# Reading an antibody interface on a tail assembly chaperone, one replacement at a time

The target was a tail assembly chaperone, or possibly one domain of it; proteins of this family help build the tails of bacteriophages. The binder was an antibody Fv, a VH paired with a VL. Both the structures and the outcomes below were computed from predicted models of the interface, and none of them was measured.

Target sequence: MSTQIEVTMRDGTTHTVEVINPDRVRWDRTAHRHKWPKFSEVPFWGMTFWAYAAMTRLGLYSDTWEQFSDVDCIDVYGEADDEATELDPTRPTAPLEP

Starting design, VH and VL: VH: QVQLVQSGAEVKKPGSSVKVSCKASGGSSSINFLSWVRQAPGQGLEWMGWISIKYKVTNYAQKFQGRVIITADESSNTAYMELNSLKSEDTAVYYCAKLPEEENEDGIPIVLHLFDIWGQGTMVTVSS VL: DIVLTQTPLSLPVSLGDQASISCRSSQSLLHSNGNNYLHWYLQKPGQSPKLLIYKVSNRDSGVPDRFSGSGSGTDFTLKISRVEAEDLGVYFCSQSLSPPSITFGAGTKLELK

Predicted complex (target, then binder):
């Protein structure tokens, strides 16, 4: 499963990154270590973390999760399957493809 | 401990292409990020681009976009740099260099955008 | 692109002299995390460049303590307290503030008078 996310940074740069399974596993490991809520309960937190994991894997970002999520990343955009409900990237949806 | 060994010197005609290799050996684990940096005779250093060997994702300096192709073979820990449409001003020593990775406090591997280990350099001479 | 301007381009010295090399950036290298992403390399005659100092003031492993770096924002300095023969060569500053971009200064040649 692959998902494309558009990431907007505080310095004005934007990145379109593909989220791959290692990025999703990275969320699982990190969330377990820190006892974070389930992805489905914190979808913006979860999608921002997927962006972080992908950006670090791709060599496009080299700082902590806290710095990324609190300061450097100002927007993350991906495909949503329902305008009236919370975003939940863990639900089966059509992947965002070019 | 890690060593970067590059292919030998090349002499090329204008308009042709060159492909330089850089093999990483030694050390206990695979190397992920390699960069190419060139130095014309008597000149400074010029960053060309880098690649993640594991994920085969590249980033090029704007000056070289469209002329340089960086590739990698993960099974052999080797990166390649191909420069097309050579001109006499492309005469230079071409270095590969390693970007280190460190785990941050969250246990996530982070690349540092600096060059801790350099290859020996490959002289490419472009002359008619 | 972030431009790095090194001064002087050539620095003649006698062995034992103190040397000071400047690197000025066209925009601040101070990241929101508090670090400045400015590094120094030494290229000795006939050799590949080698990392000397990273993030302004951190010496790489094996680099003697006569090398020190300082600065913040746009102005950075590399100092050598007592120049030795093995210190001769070209010094380059480099910045990596916003990946993937990496740029170098033009170099400062440290040479004997």
């Amino acid at each position: 499963m692959s998902t494309q996310i558009e990431v907007t940074m505080r310095d004005g740069t934007t990145h379109t990154v593909e989220v791959i399974n290692p990025d999703r596993v990275r969320w699982d490991r990190t969330a377990h270590r820190h006892k974070w809520p389930k992805f489905s309960e914190v979808p913006f937190w979860g999608m921002t973390f997927w962006a972080y994991a992908a950006m670090t894997r791709l060599g496009l970002y080299s700082d902590t999760w806290e710095q990324f999520s609190d300061v450097d990343c100002i927007d993350v955009y991906g495909e949503a399957d329902d305008e009236a409900t919370e975003l939940d990237p863990t639900r089966p949806t059509a992947p965002l493809e070019p | 401990q890690v060593q970067l060994v590059q292919s030998g010197a090349e002499v090329k005609k204008p308009g042709s292409s060159v492909k330089v290799s850089c093999k990483a050996s030694g050390g206990s684990s695979s190397i992920n990020f390699l960069s190419w940096v060139r130095q014309a005779p008597g000149q400074g250093l010029e960053w060309m681009g880098w690649i993640s060997i594991k994920y085969k994702v590249t980033n090029y300096a704007q000056k070289f976009q469209g002329r340089v192709i960086i590739t990698a073979d993960e099974s052999s820990n080797t990166a390649y740099m191909e420069l097309n449409s050579l001109k006499s001003e492309d005469t230079a020593v071409y270095y590969c260099a390693k970007l280190p990775e460190e785990e941050n406090e969250d246990g996530i591997p982070i690349v540092l955008h600096l060059f801790d280990i350099w290859g020996q350099g490959t002289m490419v001479t472009v002359s008619s | 692109d972030i431009v790095l301007t090194q001064t002087p381009l050539s620095l003649p010295v006698s062995l034992g002299d103190q040397a000071s090399i400047s690197c000025r950036s066209s925009q601040s290298l101070l990241h929101s995390n508090g670090n400045n992403y400015l590094h120094w390399y030494l290229q000795k005659p006939g050799q590949s460049p080698k990392l000397l100092i990273y993030k302004v003031s951190n010496r790489d492993s094996g680099v003697p303590d006569r090398f020190s770096g300082s600065g913040s924002g746009t102005d950075f300095t590399l100092k050598i307290s007592r120049v030795e023969a093995e210190d001769l060569g070209v010094y380059f500053c480099s910045q990596s503030l916003s990946p993937p971009s990496i740029t170098f200064g033009a170099g400062t040649k440290l040479e004997l008078k």

Residues are numbered sequentially along each chain, not by an antibody scheme.

In the starting model, the VH did most of the work. Its long CDR-H3 lay over the target's helices, where Ile108 met Arg26, Phe49 and Tyr52, and Asn104 hydrogen-bonded to Tyr52. Phe33 and Trp50, from CDR-H1 and CDR-H2, covered target Leu58 and Gly59. The VL sat at the edge, with CDR-L1 near the polar residues Asp63, Gln67 and Asp72 and the CDR-L3 prolines against Leu60. This design was the first lead.

## 1. VL Ser32 to Glu with VL Pro100 to Leu

This mutant carried two VL replacements. Ser32, in CDR-L1, hydrogen-bonded to target Gln67 and Asp72, while Pro100, in CDR-L3, rested against Leu60. The mutant ranked worse than the current lead, which was kept. Neither new side chain was placed reliably enough for its contacts to be read. One plausible factor is that Glu32 brought a negative charge close to Asp72, but the two effects cannot be separated.

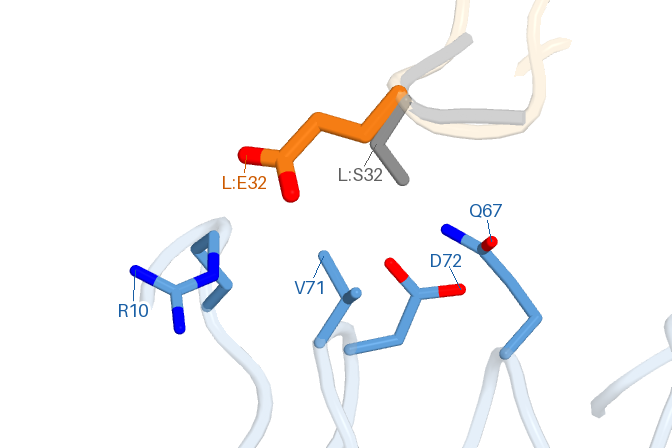
VL Ser32 to Glu, laid onto the earlier design's pose, with target Arg10, Gln67, Val71 and Asp72 drawn; the old side chain is gray, the new one orange and the target blue. Throughout, dashed lines are the polar contacts of just the one model drawn; the text counts only contacts that most of the models share.

## 2. VH Val57 to Ile with VH His113 to Gln

Val57, in CDR-H2, touched target Leu58. His113, in CDR-H3, lay against Gly59 and its side chain hydrogen-bonded to that residue's backbone. With both replaced, the predicted effect was strongly negative, and the lead stayed as it was. The model gave no dependable placement for either new residue, so the contacts do not explain the drop or show which replacement caused it.

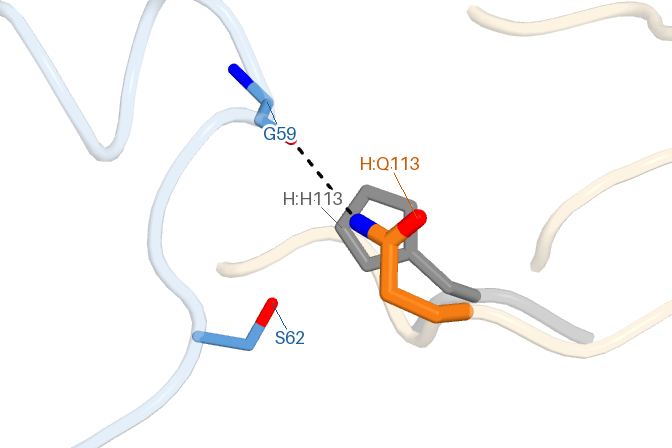
VH His113 to Gln, with target Gly59 and Ser62 drawn.

## 3. VH Asn104 to Lys

Asn104, in CDR-H3, hydrogen-bonded to target Tyr52. Replacing it with lysine was predicted to destabilize the complex, and the lead did not change. Lys104 had no well-defined position in the model. Lysine is longer than asparagine and positively charged, so it may simply have been a poor fit for a place that held a small, neutral side chain.

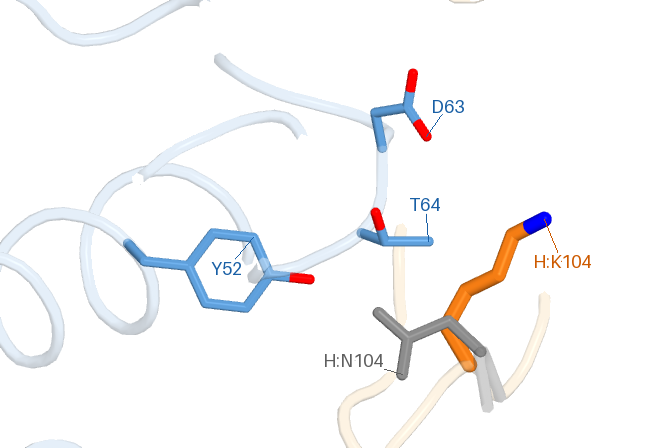
VH Asn104 to Lys, with target Tyr52, Asp63 and Thr64 drawn.

## 4. VL Ser32 to Asn

This mutant changed Ser32 alone, the VL residue hydrogen-bonded to target Gln67 and Asp72. The modelled interface deteriorated, and serine was retained. Asn32 turned up against Val71 instead, without the two hydrogen bonds. Elsewhere, VH Asp106 gained contact with Thr30, and the backbone of VH Gly107 hydrogen-bonded to Arg26, but these gains did not rescue the ranking. The loss of polar partners probably mattered, since asparagine's polar group ended up beside an apolar valine.

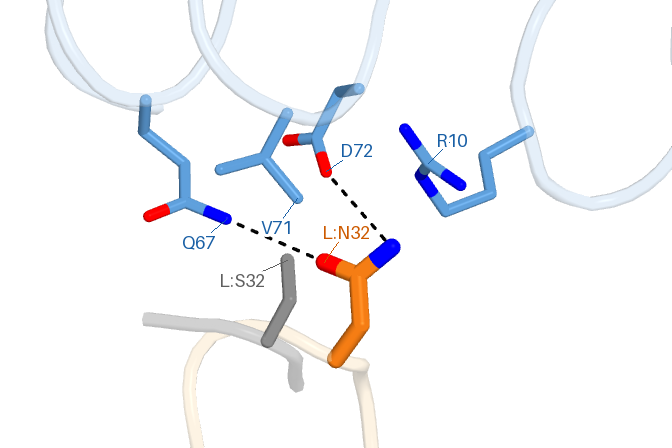
VL Ser32 to Asn, with target Arg10, Gln67, Val71 and Asp72 drawn.

## 5. VH Tyr55 to Ser

Tyr55, in CDR-H2, lay against target Ile20 and Arg57. Its replacement with serine removed the whole aromatic ring. The change was predicted to be harmless, with a ranking about level with the lead, which was kept. Ser55 made only slight contact with Arg57 and Leu58. In this version of the interface, the tyrosine's contacts seem to have contributed little.

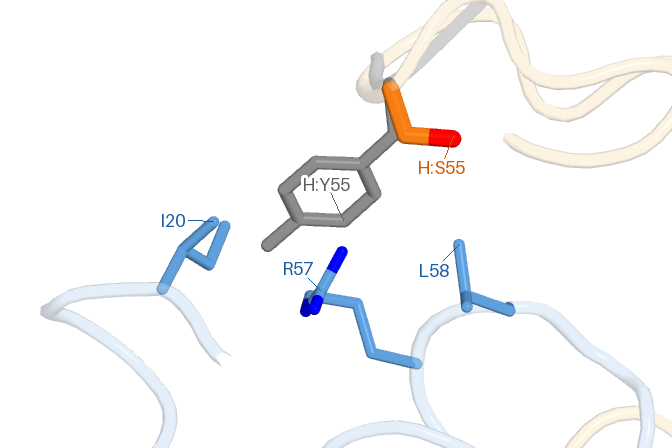
VH Tyr55 to Ser, with target Ile20, Arg57 and Leu58 drawn.

## 6. VH Asp106 to Met

Asp106 sits in the middle of CDR-H3, and its backbone hydrogen-bonded to target Arg33. The methionine mutant ranked about the same as the current lead and was not carried forward. The backbone hydrogen bond survived, as it can when only the side chain changes. Met106 also reached His34, Trp36 and Trp65, yet this added apolar contact brought no clear predicted gain.

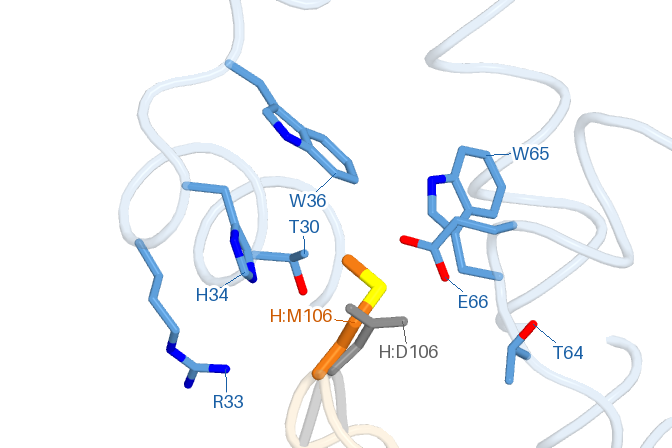
VH Asp106 to Met, with target Thr30, Arg33, His34, Trp36, Thr64, Trp65 and Glu66 drawn.

## 7. VH Tyr55 to Arg

Here the tyrosine that touched target Ile20 and Arg57 became arginine. The replacement was predicted to be very harmful, and Tyr55 remained in the lead. The model did not settle on a trustworthy position for Arg55. A likely reason is charge: the new arginine would have been placed near the target's own Arg57, and like charges repel.

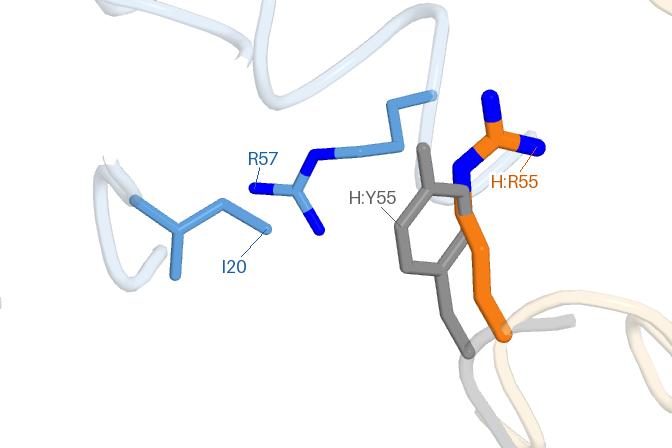
VH Tyr55 to Arg, with target Ile20 and Arg57 drawn.

## 8. VL His31 to Leu

His31, in CDR-L1, only grazed target Asp63, Gln67 and Asp72. Its replacement with leucine was predicted to stabilize the complex, so this mutant became the current lead, now carrying VL Leu31.

Leu31 settled against Ser62 and Asp63. The surroundings shifted too: VH Tyr55 moved from Ile20 to Leu58, VH Ile108 reached Ala53, and the VH Gly107 backbone hydrogen-bonded to Arg26. In exchange, VH Phe33 lost Gly59 and VH Val57 lost most of its hold on Leu58. The firmer contact made by leucine may account for part of the gain.

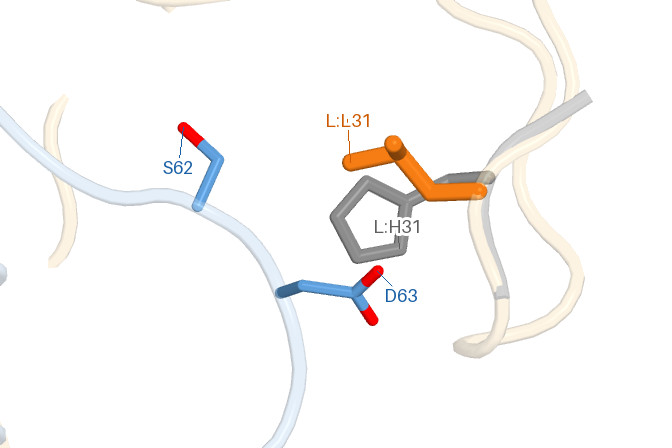
VL His31 to Leu, with the old binder laid onto the new pose and target Ser62 and Asp63 drawn.

## 9. VH Tyr55 to Met

In the new lead, Tyr55 lay against target Arg57 and Leu58. Methionine in its place made the mutant rank far worse, and tyrosine stayed. Yet Met55 touched the same two residues, and the only listed loss was the contact between VH Pro109 and Arg26. The contacts therefore do not explain the size of the drop.

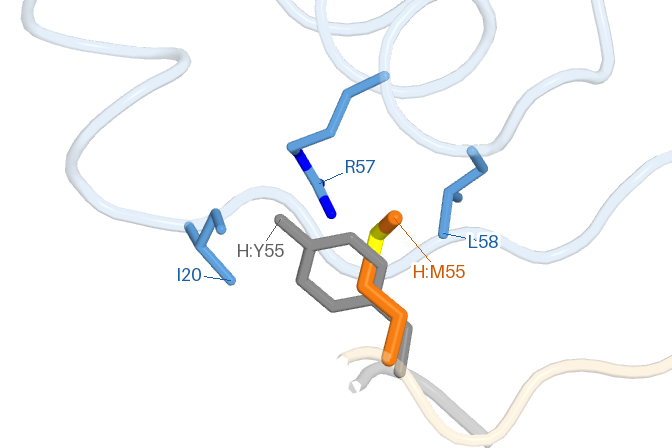
VH Tyr55 to Met, with target Ile20, Arg57 and Leu58 drawn.

## 10. VH Phe33 to Leu with VH Ile108 to Val

Phe33, in CDR-H1, covered target Leu58. Ile108, in CDR-H3, was surrounded by Arg26, Tyr52, Ala53, Thr56 and Arg57. This double mutant was predicted to destabilize the complex severely, and both original residues were kept. Neither replacement was modelled with enough certainty to list contacts. Both made an apolar side chain smaller, which may have left the surface less well filled, though the blame cannot be divided between them.

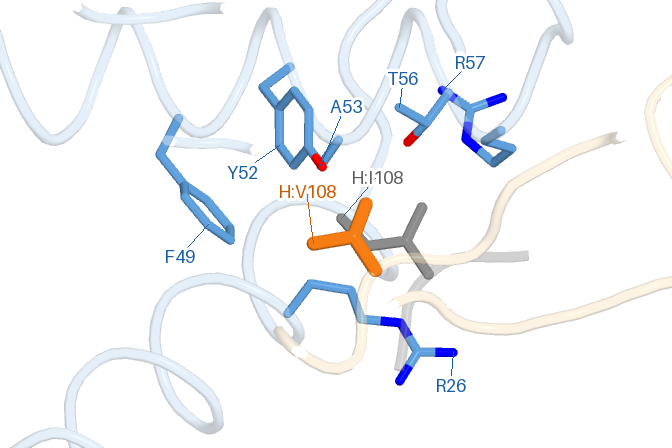
VH Ile108 to Val, with target Arg26, Phe49, Tyr52, Ala53, Thr56 and Arg57 drawn.

## 11. VH Val57 to Arg with VH Ile110 to Val

Val57 now made only slight contact with target Leu58, while Ile110, in CDR-H3, lay against Thr56 and Ser62. With both replaced, the modelled interface improved. The mutant became the current lead, adding VH Arg57 and Val110 to VL Leu31.

The side chain of Arg57 hydrogen-bonded to the backbone of Thr16 and lay along Leu58 and Leu60. Val110 kept the contacts of the isoleucine, and VH Phe33 regained Gly59. Arginine's greater size probably let it cover more of the target than valine did, but the pair was tested together, so the gain cannot be assigned to either one.

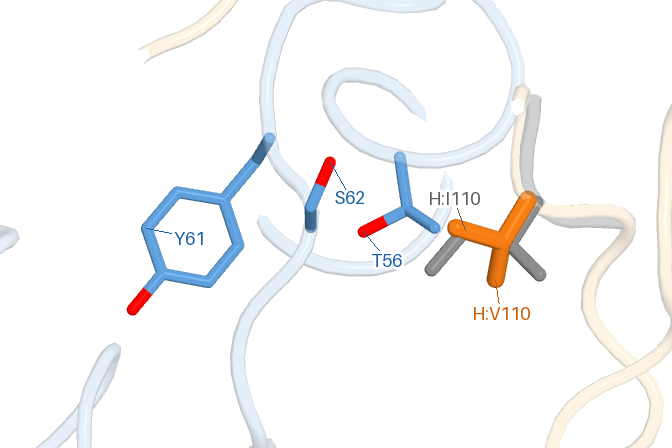
VH Ile110 to Val, with target Thr56, Tyr61 and Ser62 drawn.

## 12. VH Arg57 to Leu with VH Asp106 to Ser

Arg57 held the contacts just described. Asp106 had by now become more engaged, with a hydrogen bond to target Thr30, a salt bridge with Arg33 and contact with Phe49. The double mutant ranked worse, and the lead was unchanged. Leu57 still covered Leu58 and Leu60, but Ser106 did little more than brush Thr30, Arg33, Phe49 and Arg26. VL Asn33 also lost a hydrogen bond to the backbone of Ser62. Serine gave up aspartate's charge without adding bulk, which may have contributed.

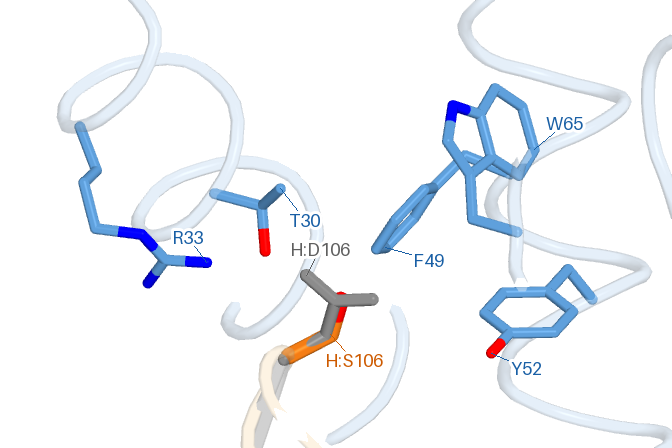
VH Asp106 to Ser, with target Thr30, Arg33, Phe49, Tyr52 and Trp65 drawn.

## 13. VL Leu31 to Glu

Leu31 lay against target Ser62 and Asp63. Glutamate in its place was predicted to be very harmful, and leucine was kept. Glu31 held no lasting contact with the target. The VH shifted as well: Asp106 exchanged its salt bridge with Arg33 for a backbone hydrogen bond, and Arg57 left Leu60. Repulsion between the new negative charge and nearby Asp63 is a likely cause.

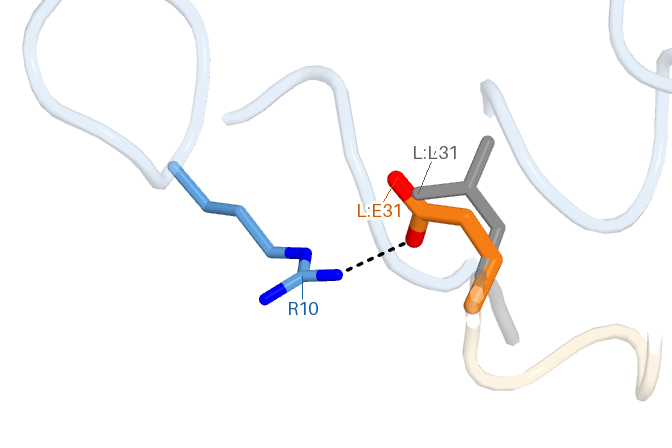
VL Leu31 to Glu, with the old binder laid onto the new pose and target Arg10 drawn.

## 14. VH Asp106 to Phe

This single replacement removed the aspartate that was bonded to target Thr30 and Arg33 and touched Phe49. It was predicted to be helpful, despite the lost salt bridge. The mutant became the current lead, with VH Phe106 joining VH Arg57, VH Val110 and VL Leu31.

Phe106 lay among Thr30, Phe49, Tyr52 and Trp65. Two smaller contacts disappeared, VH Pro109 with Arg26 and VH Val110 with Ser62. A large aromatic side chain probably suits this spot because three of its four neighbors are aromatic as well.

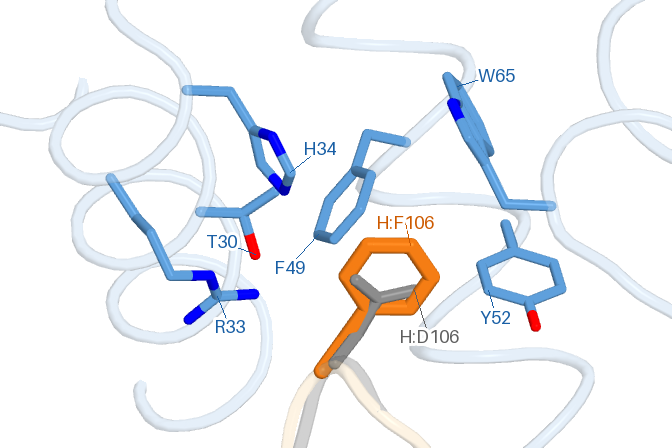
VH Asp106 to Phe, with target Thr30, Arg33, His34, Phe49, Tyr52 and Trp65 drawn.

## 15. VH Arg57 to Leu

Arg57 hydrogen-bonded through its side chain to the backbone of target Thr16 and lay along Leu58 and Leu60. Tested alone, leucine left the ranking essentially unchanged, and the lead kept its arginine. Leu57 lost the hydrogen bond but still covered both target leucines. That apolar contact may be most of what this position contributes.

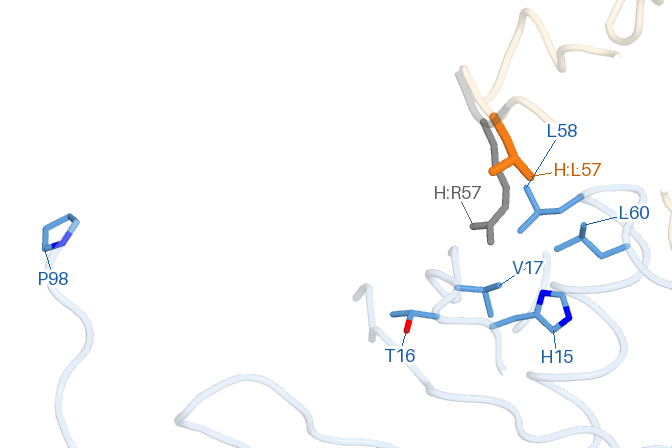
VH Arg57 to Leu, with target His15, Thr16, Val17, Leu58, Leu60 and Pro98 drawn.

## 16. VH Asn104 to Leu with VL Pro99 to Leu

Asn104 hydrogen-bonded to target Tyr52, and VL Pro99, in CDR-L3, lay against Leu60 and Tyr61. The modelled interface deteriorated badly with both replaced, and neither was carried forward. Leu104 only skimmed Ser62, while Leu99 kept the proline's contacts. VH Ile108 also lost Arg57. Leucine's side chain cannot form hydrogen bonds, so the lost link to Tyr52 is a reasonable suspect, but the pairing leaves this unproven.

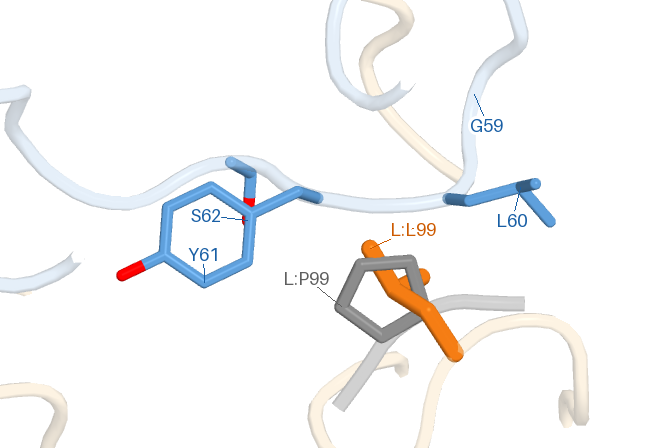
VL Pro99 to Leu, with target Gly59, Leu60, Tyr61 and Ser62 drawn.

## 17. VH Phe106 to Ile

Phe106 lay among target Thr30, Phe49, Tyr52 and Trp65. Isoleucine is also apolar, but it is smaller and has no ring. The mutant ranked far worse, and phenylalanine stayed. Ile106 kept Trp65 and met His34, but lost the other three. Nearby, VH Ile108 let go of Ala53 and Thr56, and the VH Gly107 backbone lost its hydrogen bond to Arg26. The aromatic ring seems to be what this site favors, beyond apolar character alone.

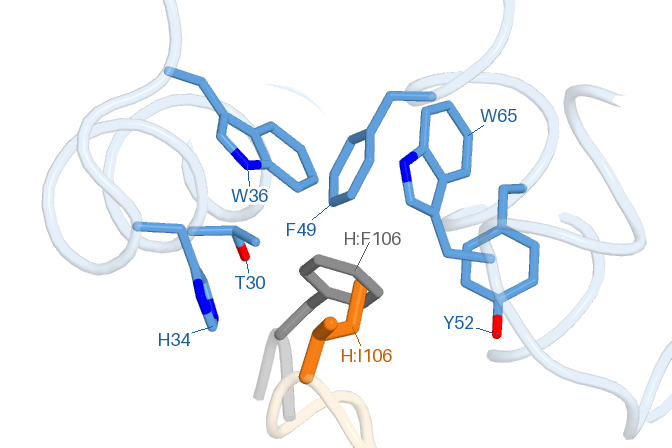
VH Phe106 to Ile, with the old binder laid onto the new pose and target Thr30, His34, Trp36, Phe49, Tyr52 and Trp65 drawn.

## The final design

The best design was the mutant from trial 14, with four replacements relative to the start: VH Val57 to Arg, VH Asp106 to Phe, VH Ile110 to Val and VL His31 to Leu. It ranked far better than the starting design, and its interface was modelled with confidence. Whether it binds in reality is unknown.

Final design, VH and VL: VH: QVQLVQSGAEVKKPGSSVKVSCKASGGSSSINFLSWVRQAPGQGLEWMGWISIKYKRTNYAQKFQGRVIITADESSNTAYMELNSLKSEDTAVYYCAKLPEEENEFGIPVVLHLFDIWGQGTMVTVSS VL: DIVLTQTPLSLPVSLGDQASISCRSSQSLLLSNGNNYLHWYLQKPGQSPKLLIYKVSNRDSGVPDRFSGSGSGTDFTLKISRVEAEDLGVYFCSQSLSPPSITFGAGTKLELK

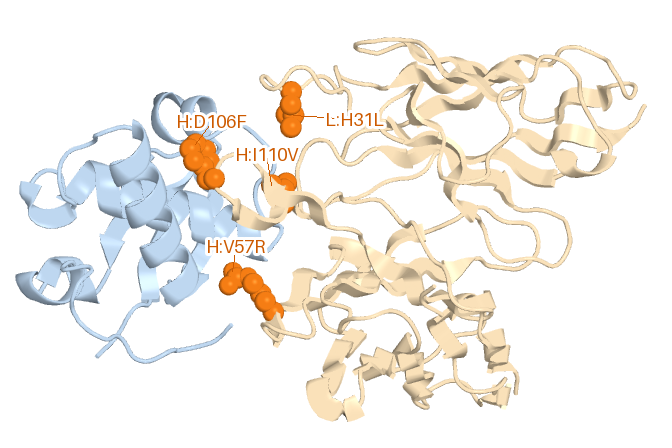
The whole final complex, with the target in pale blue, the binder in pale orange and the side chains that differ from the start as orange spheres.

## What this target wants from a binder

The predictions favor a VH that covers the target's helices with apolar and aromatic side chains. Position 106 gave the clearest lesson: phenylalanine, set among Phe49, Tyr52 and Trp65, was favored over aspartate, and isoleucine was a poor substitute for it. Phe33 and Ile108 are probably best left at full size, although they were only trimmed together.

At VH position 57, a side chain that covers Leu58 and Leu60 appears to be enough, since arginine and leucine ranked alike. At VH position 55, tyrosine is the safest choice. Serine was tolerated in the starting design, but arginine, near the target's Arg57, and methionine were both strongly disfavored, the latter for no visible reason.

Small polar residues are favored where they have polar partners. VH Asn104, facing Tyr52, did not tolerate lysine, and leucine fared badly there in a paired test. VL Ser32 was favored over asparagine, and glutamate also failed there as part of a pair. VH His113, bonded to the backbone of Gly59, is worth keeping, though it was tested only alongside another change.

At the VL edge, position 31 favors leucine against Ser62 and Asp63. The main thing to avoid there is added negative charge, because Asp63 and Asp72 already make that side of the target acidic.